Target, ORF12L of Cyprinid herpesvirus 3: MKLLVILGLGLCYLAVQAKPTRHSSCGETEYYETELQKCCQKCQPGTKFKSVCTKDSPTVCEACVAGSTYSATHNYYENCFSCDKCSGGRKVVKEQCTPTKNTVCGCQGDYEMKTVGGTNMCRKPKRS

Starting nanobody, numbered sequentially along its chain: EVQLVESGGGLVQAGGSLRLSCVASGIIVDSHYMAWYRQPPGNERDWVATIFEDYISYADSVKGRFTVSRDNAKNTLYLQMNSLEPEDTATYYCWDNTSKIWGQGTLVTVSS

The two are predicted to dock like this:
């Protein structure tokens, strides 16, 4: 997103470039562009937002970094999300990260994923 | 010179099929983020479908009827259009988001 600064009469005015917004008249894969007064297509999964649609161009998007970042939805995010590393606590990678899907972590051996204090941890099942 | 050239448009009766091609020259479009758009007469250009690597998405209005594919050996993007309806009448454009160029468009007319 670019900020345009307009100077006039000894005052600095910030003229903000049009930003994608949510609007009820646009579909789930669209955003509203206020200067054009129209719905434009979001970036596809696996990509991130670079610049808004214009009169002559659809939304410009950039790829996430394979193996490192992802985006799972149609979006206008300026950054892709970081892939989980499945580090610590007997966690293992069950599914590798792709540009459209985060890593899926699981547990080694007979350990099971449990939420403890708001944190997912691998815990050994209780013996009966 | 870098170009995208659409072809395969024409007049077709409702229920018919057409296959559009978008041939790139001056660039290699392998794995490019590309899309099909269409502009109905007197209306704005509307999104139809997008392809990026292995992911393809479609506008709701064309899901199940249109199919995007790419032939990297021929440097060509395709749009297979089945079960055409009069509201599919438009000029169809190829867009390459990676190199930021439009094709010239190919007209599709669907008669009732």
């Amino acid at each position: 997103m670019k900020l345009l600064v307009i100077l006039g009469l000894g005052l600095c005015y910030l003229a903000v470039q049009a930003k994608p917004t949510r609007h009820s008249s646009c579909g789930e894969t669209e955003y509203y562009e206020t200067e054009l007064q129209k719905c434009c297509q979001k970036c596809q999964p696996g990509t991130k937002f670079k610049s808004v649609c214009t009169k002559d161009s659809p939304t410009v998007c950039e790829a996430c970094v394979a193996g490192s970042t992802y985006s799972a939805t149609h979006n206008y995010y300026e950054n892709c999300f970081s892939c989980d590393k499945c580090s610590g606590g007997r966690k293992v990678v069950k599914e590798q990260c792709t540009p459209t899907k985060n890593t899926v972590c699981g547990c080694q051996g007979d350990y099971e994923m449990k939420t403890v204090g708001g944190t997912n941890m691998c815990r050994k099942p209780k013996r009966s | 010179e870098v170009q995208l050239v659409e072809s395969g448009g024409g007049l077709v009766q409702a229920g018919g099929s057409l296959r559009l091609s978008c041939v790139a020259s001056g660039i290699i479009v392998d794995s490019h983020y590309m899309a099909w758009y269409r502009q109905p007469p007197g209306n704005e250009r509307d999104w139809v479908a997008t392809i990026f690597e292995d992911y393809i998405s479609y506008a709701d209005s064309v899901k199940g009827r249109f199919t995007v594919s790419r032939d990297n050996a021929k440097n060509t993007l395709y749009l297979q259009m089945n079960s055409l309806e009069p509201e599919d009448t438009a000029t169809y454009y190829c867009w390459d988001n990676t190199s930021k160029i439009w094709g010239q468009g190919t007209l599709v007319t669907v008669s009732s």

All structures and changes in binding here are computed predictions, not laboratory measurements.

Q: How does the starting nanobody fare with p.Tyr33Phe in CDR1 plus p.Ile56Tyr and p.Ser57Thr in CDR2?

A: The calculation disfavors this candidate. In the parent, Tyr33 hydrogen-bonds to the backbone of target Gln44 and lies against Gln44, Thr47 and Cys61. Ser57 hydrogen-bonds to target Gln44 and His74, while Ile56 only grazes Gln44. Losing the tyrosine hydroxyl may matter, but the candidate has no reliable binding pose to confirm this.

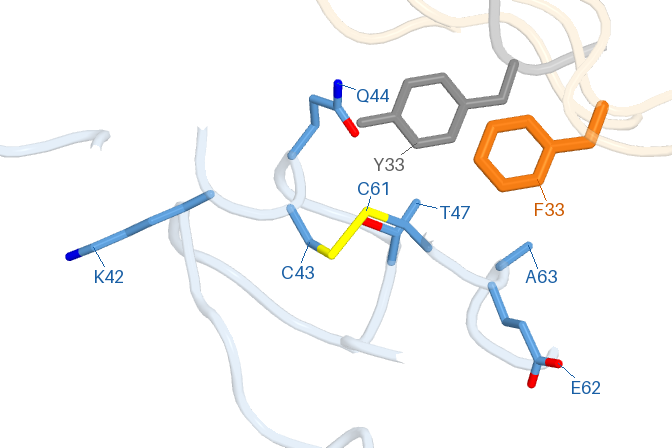
p.Tyr33Phe near target Gln44, Thr47 and Cys61, with the old side chain gray, the new one orange and target residues blue. Throughout, dashed lines are the polar contacts of just the one model drawn; the discussion ignores those that don't recur across predictions.

Q: What comes of p.Tyr33His with the CDR3 mutations p.Trp95Leu and p.Asn97Val?

A: The candidate is far inferior by the score and cannot be placed confidently. The parent's Trp95 rests on target Pro58, and Asn97 hydrogen-bonds to the backbone of target Cys61. Leucine offers proline no aromatic face and valine's side chain cannot hydrogen-bond, so either could contribute.

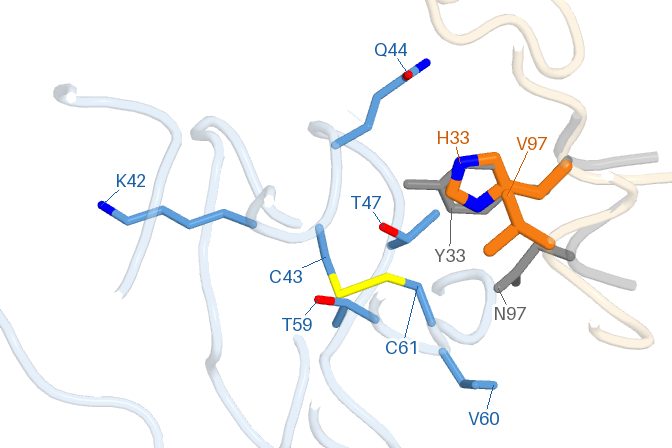
p.Tyr33His and p.Asn97Val overlaid on the parent's pose, near target Gln44, Val60 and Cys61.

Q: What about p.Tyr55Glu and p.Ser57Val, both in CDR2?

A: The calculation strongly disfavors them. The parent's Tyr55 covers target Gln44 and Pro45 and hydrogen-bonds to Gln44 through its own backbone. Removing both this ring and the Ser57 hydroxyl may loosen the loop's hold in this parent, though no dependable pose emerges.

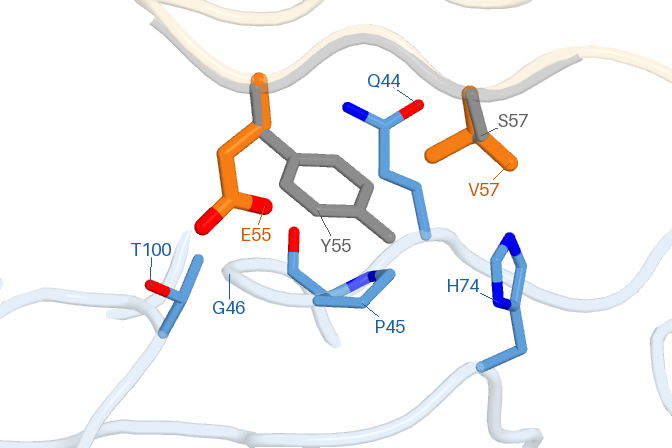
p.Tyr55Glu and p.Ser57Val overlaid on the parent's pose, near target Gln44, Pro45 and His74.

Q: How do p.Tyr55Trp and p.Ser57Gly do at the same positions?

A: By the score they are inferior, and the pose is uncertain. Tryptophan keeps a ring available for target Pro45 but is bulkier, while glycine adds flexibility and removes the hydroxyl that reached target His74.

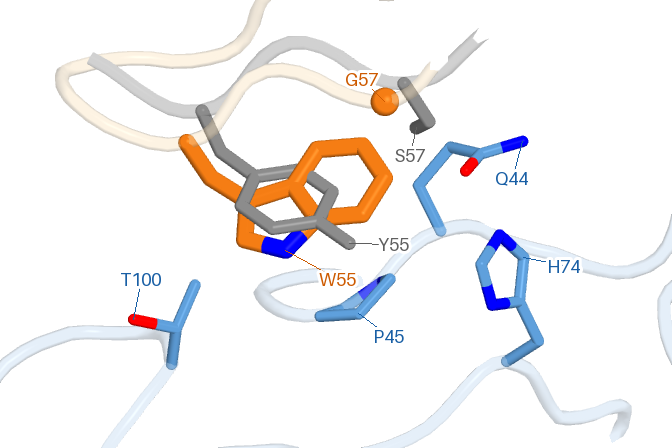
p.Tyr55Trp and p.Ser57Gly beside target Gln44, Pro45 and His74.

Q: What follows from p.Thr50Leu and p.Phe52Met in CDR2?

A: This candidate is heavily disfavored by the calculation. The parent's Thr50 sits against target Gln44, and Phe52 against target Gly46, Thr47 and Ala63. Leucine may be too large and nonpolar beside the glutamine, but without a trustworthy pose that remains an inference.

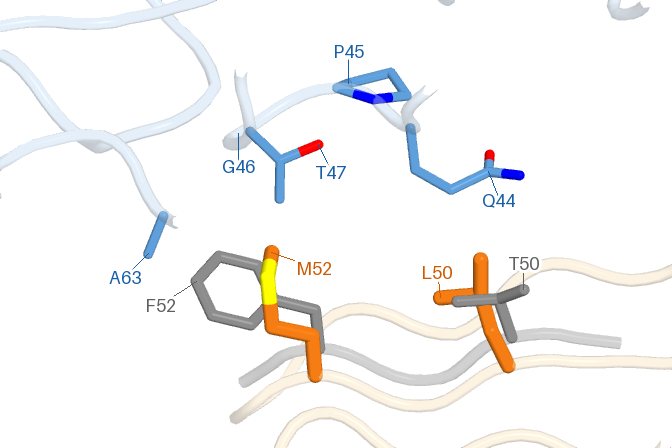
p.Phe52Met and p.Thr50Leu near target Gln44, Gly46, Thr47 and Ala63.

Q: How does CDR2 take p.Ile51Tyr with p.Phe52Leu?

A: The result is inferior by the score, with no settled pose. The parent's Ile51 hardly reaches target Gln44, so a large ring there might disturb the loop itself. Leucine also reshapes the surface facing target Gly46 and Thr47.

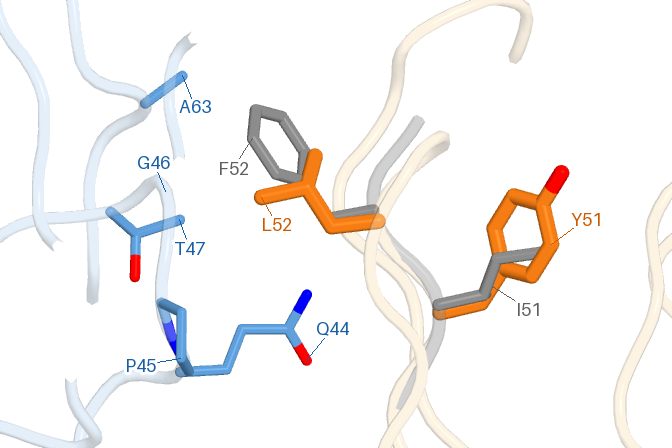
p.Phe52Leu and p.Ile51Tyr near target Gln44, Gly46 and Thr47.

Q: What happens with p.Tyr33Arg and p.Ser57Phe?

A: The calculation disfavors the pair by a wide margin and finds no convincing pose. Arginine brings charge to the partly nonpolar patch at target Thr47 and Cys61, and phenylalanine may crowd the space near target Gln44 and His74.

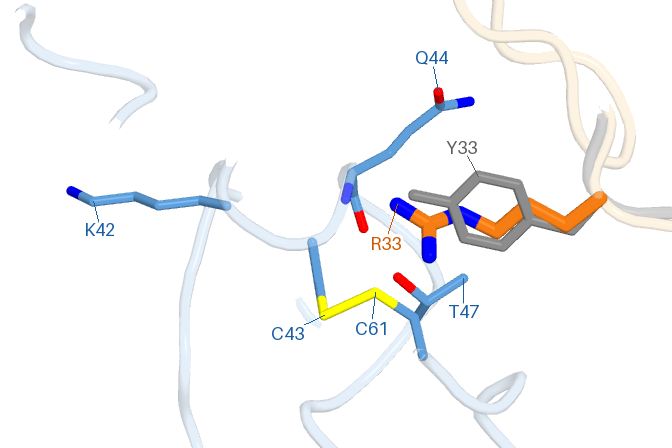
p.Tyr33Arg overlaid on the parent's pose, near target Gln44, Thr47 and Cys61.

Q: Where do p.Tyr55Gln, p.Trp95Ser and p.Asn97Glu leave the design?

A: It is far inferior by the score, and its placement is unresolved. The rings that covered target Pro45 and Pro58 are gone. Glutamate also lacks the amide hydrogens that asparagine can offer to the backbone of target Cys61.

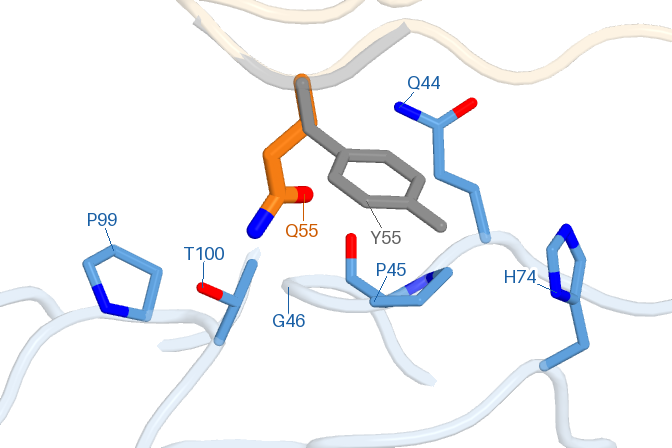
p.Tyr55Gln overlaid on the parent's pose, near target Gln44 and Pro45.

Q: How do p.Ile56Pro, p.Ser57Phe and p.Asn97Ile compare with the parent?

A: They are strongly disfavored by the calculation. Proline may distort CDR2, and the other two side chains cannot hydrogen-bond to target Gln44, His74 or Cys61. No reliable pose shows which matters most.

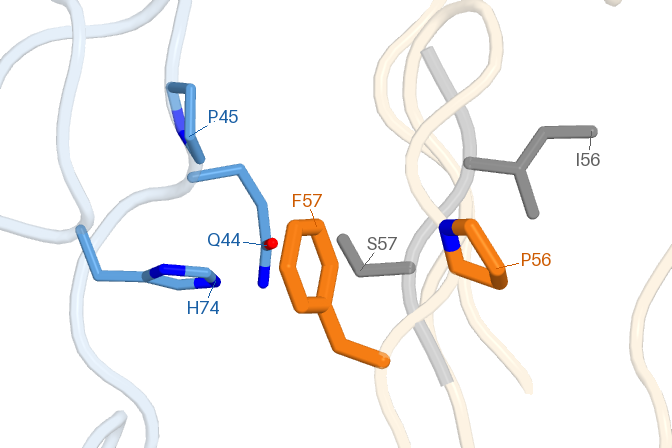
p.Ser57Phe and p.Ile56Pro near target Gln44, Pro45 and His74.

Q: What does p.Lys100Ile in CDR3 do alone?

A: The calculation favors it, and this candidate becomes the parent. Like lysine, isoleucine lies against target Val60, and an uncharged, branched side chain plausibly suits that nonpolar neighbor better. The gain comes even though the nanobody's Ser57 loses its hydrogen bond to target His74.

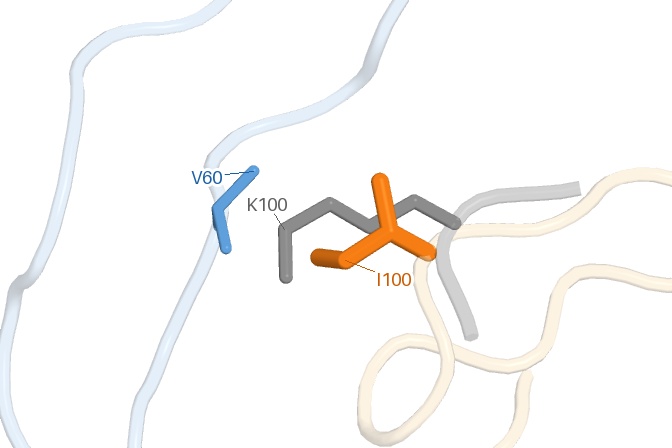
p.Lys100Ile beside target Val60.

Q: How does this parent respond to p.Tyr33Asp, p.Phe52Thr and p.Ser57Phe?

A: The candidate is much inferior by the score and has no credible pose. The parent's Phe52 now also reaches target Pro99, while Ser57 only brushes the target. Exchanging two rings for short polar groups may strip nonpolar cover from target Thr47, and Phe57 may again be too bulky.

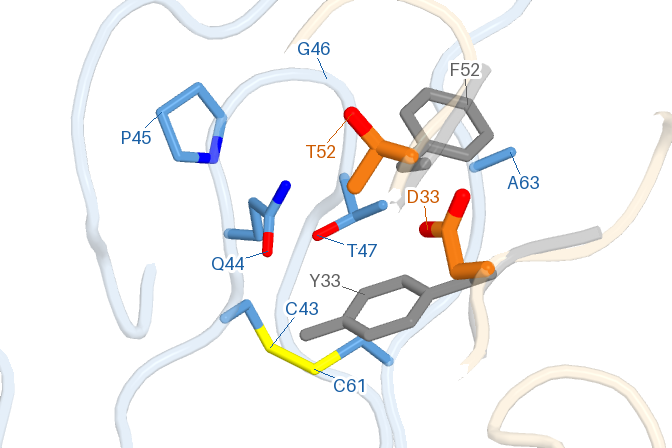
p.Tyr33Asp and p.Phe52Thr overlaid on the parent's pose, near target Gly46, Thr47 and Cys61.

Q: What about p.Tyr33Leu, p.Phe52Val and p.Ser57Val?

A: This candidate is superior by the score, and all three mutations carry forward. Leu33 gives up the hydrogen bond to target Gln44 but nestles against target Thr47, Cys61 and Glu62, so that bond is dispensable here. Val52 makes only light contact, while Val57 now presses on target Gln44 and Pro45.

Elsewhere in the nanobody, Thr50 gains a hydrogen bond to target Gln44, Trp47 reaches target His74, and Tyr55 leaves target Pro45 and meets Thr98. Smaller side chains at 33 and 52 may let the interface resettle, but no single mutation can be credited.

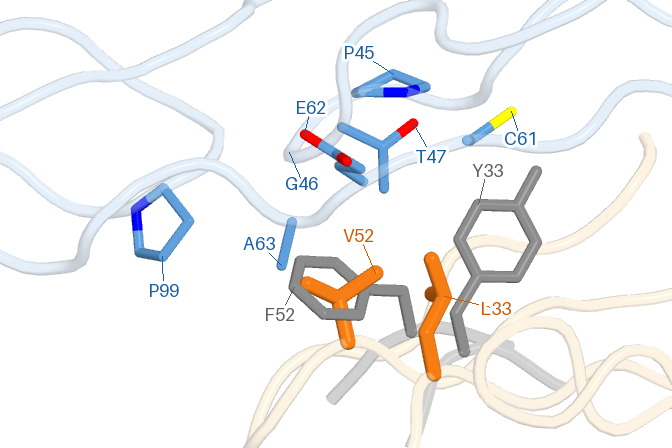
p.Tyr33Leu and p.Phe52Val near target Gly46, Thr47, Cys61 and Glu62.

Q: What results from p.Leu33Asn, p.Val52Ile and p.Tyr55Trp?

A: The calculation sharply disfavors them, leaving the pose in doubt. Asparagine is close to leucine in size but polar, and may suit target Thr47 and Cys61 poorly. Tryptophan may not fit where Tyr55 meets target Thr98 and Pro99. Isoleucine adds just one carbon.

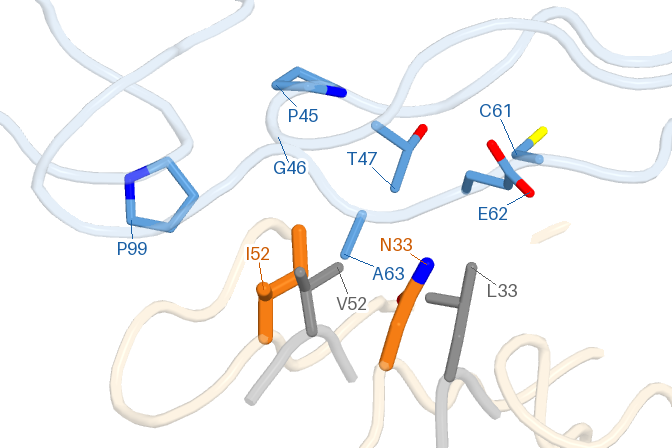
p.Val52Ile and p.Leu33Asn near target Gly46, Thr47, Cys61 and Pro99.

Q: How do p.Tyr55Glu and p.Ile100Thr fare together?

A: Both pass into a new parent, as the calculation favors the pair. Where tyrosine simply leaned on target Thr98 and Pro99, Glu55 hydrogen-bonds to target Thr98 and Thr100, including the latter's backbone. The nanobody's own Thr100 keeps the contact with target Val60. Its Val52 settles against target Gly46 and Pro99, and its Glu53 reaches target Ala66.

The new hydrogen bonds are a plausible cause, though the mutations are not separated. Glu55 with Val57 was strongly disfavored in the starting design, so the surrounding residues appear to matter.

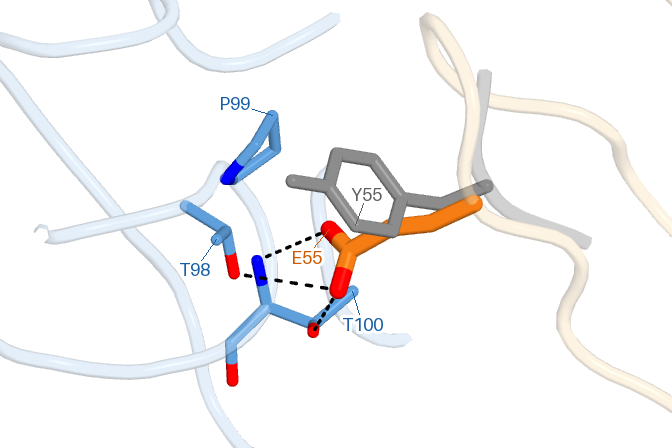
p.Tyr55Glu beside target Thr98, Pro99 and Thr100.

Q: What is the effect of p.Thr50Asp, p.Val52Gly and p.Trp95Lys?

A: By the score the candidate is far inferior, with no dependable pose. Aspartate puts a charge where Thr50 hydrogen-bonds to target Gln44, glycine leaves nothing to cover target Gly46 and Pro99, and lysine replaces the ring lying on target Ser57 and Pro58. Any of these could be costly.

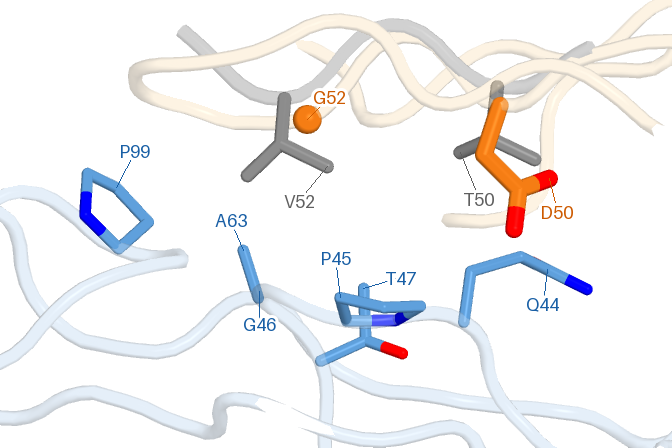
p.Val52Gly and p.Thr50Asp overlaid on the parent's pose, near target Gln44, Gly46 and Pro99.

Q: How do p.Val52Ile, p.Glu53Gly and p.Asn97Gln turn out?

A: The score is about level, so the parent stays. Ile52 adds target Thr47 to valine's contacts, while Gly53 loses those with target Ala66 and Pro99. Gln97, like asparagine, touches target Val60 and Cys61 and hydrogen-bonds to the Cys61 backbone. The changes may each be minor or may offset one another.

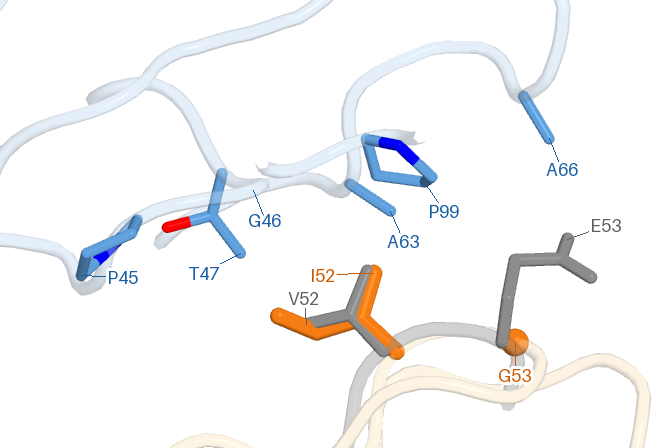
p.Val52Ile and p.Glu53Gly near target Gly46, Thr47, Ala66 and Pro99.

The best design overall carries p.Tyr33Leu, p.Phe52Val, p.Tyr55Glu, p.Ser57Val and p.Lys100Thr. It is far superior to the start by the score, and its predicted interface is moderately confident.

Its sequence: EVQLVESGGGLVQAGGSLRLSCVASGIIVDSHLMAWYRQPPGNERDWVATIVEDEIVYADSVKGRFTVSRDNAKNTLYLQMNSLEPEDTATYYCWDNTSTIWGQGTLVTVSS

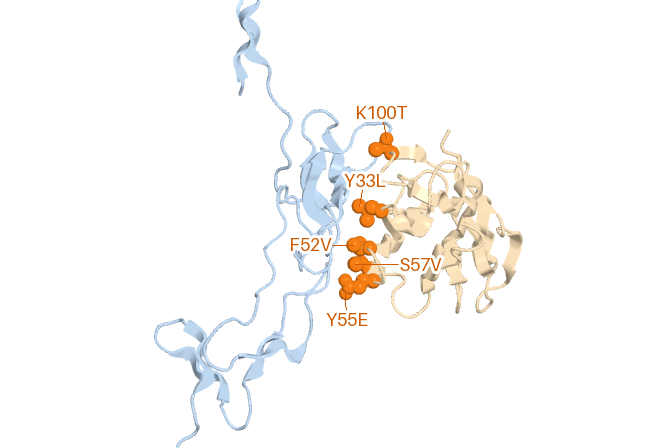
The whole final complex, with the target pale blue, the nanobody pale orange and side chains differing from the start as orange spheres.

Against this target, the predictions favor compact aliphatic side chains on the nanobody: Leu33 against target Thr47 and Cys61, valine or isoleucine at 52 against target Gly46 and Pro99, and Val57 against target Gln44 and Pro45. Position 100 does well with an uncharged, branched residue beside target Val60. The favored polar groups have hydrogen-bond partners: Thr50 with target Gln44, an amide at 97 with the target Cys61 backbone and, in this setting, Glu55 with target Thr98 and Thr100.

The best design also keeps Trp95 and the framework's Tyr37 and Trp102 around target Pro58, with Trp102 hydrogen-bonding to the target Asp56 backbone. Framework Trp47 lies against target Gln41, Gln44 and His74, and Glu44 forms a salt bridge with target Lys38. These framework residues were never varied.

The predictions argue against charged or small polar residues at 33, phenylalanine at 57, tryptophan at 55, replacing Thr50 or Trp95, and losing the amide at 97. Each warning comes from combined mutations, so it is less certain for any one position alone.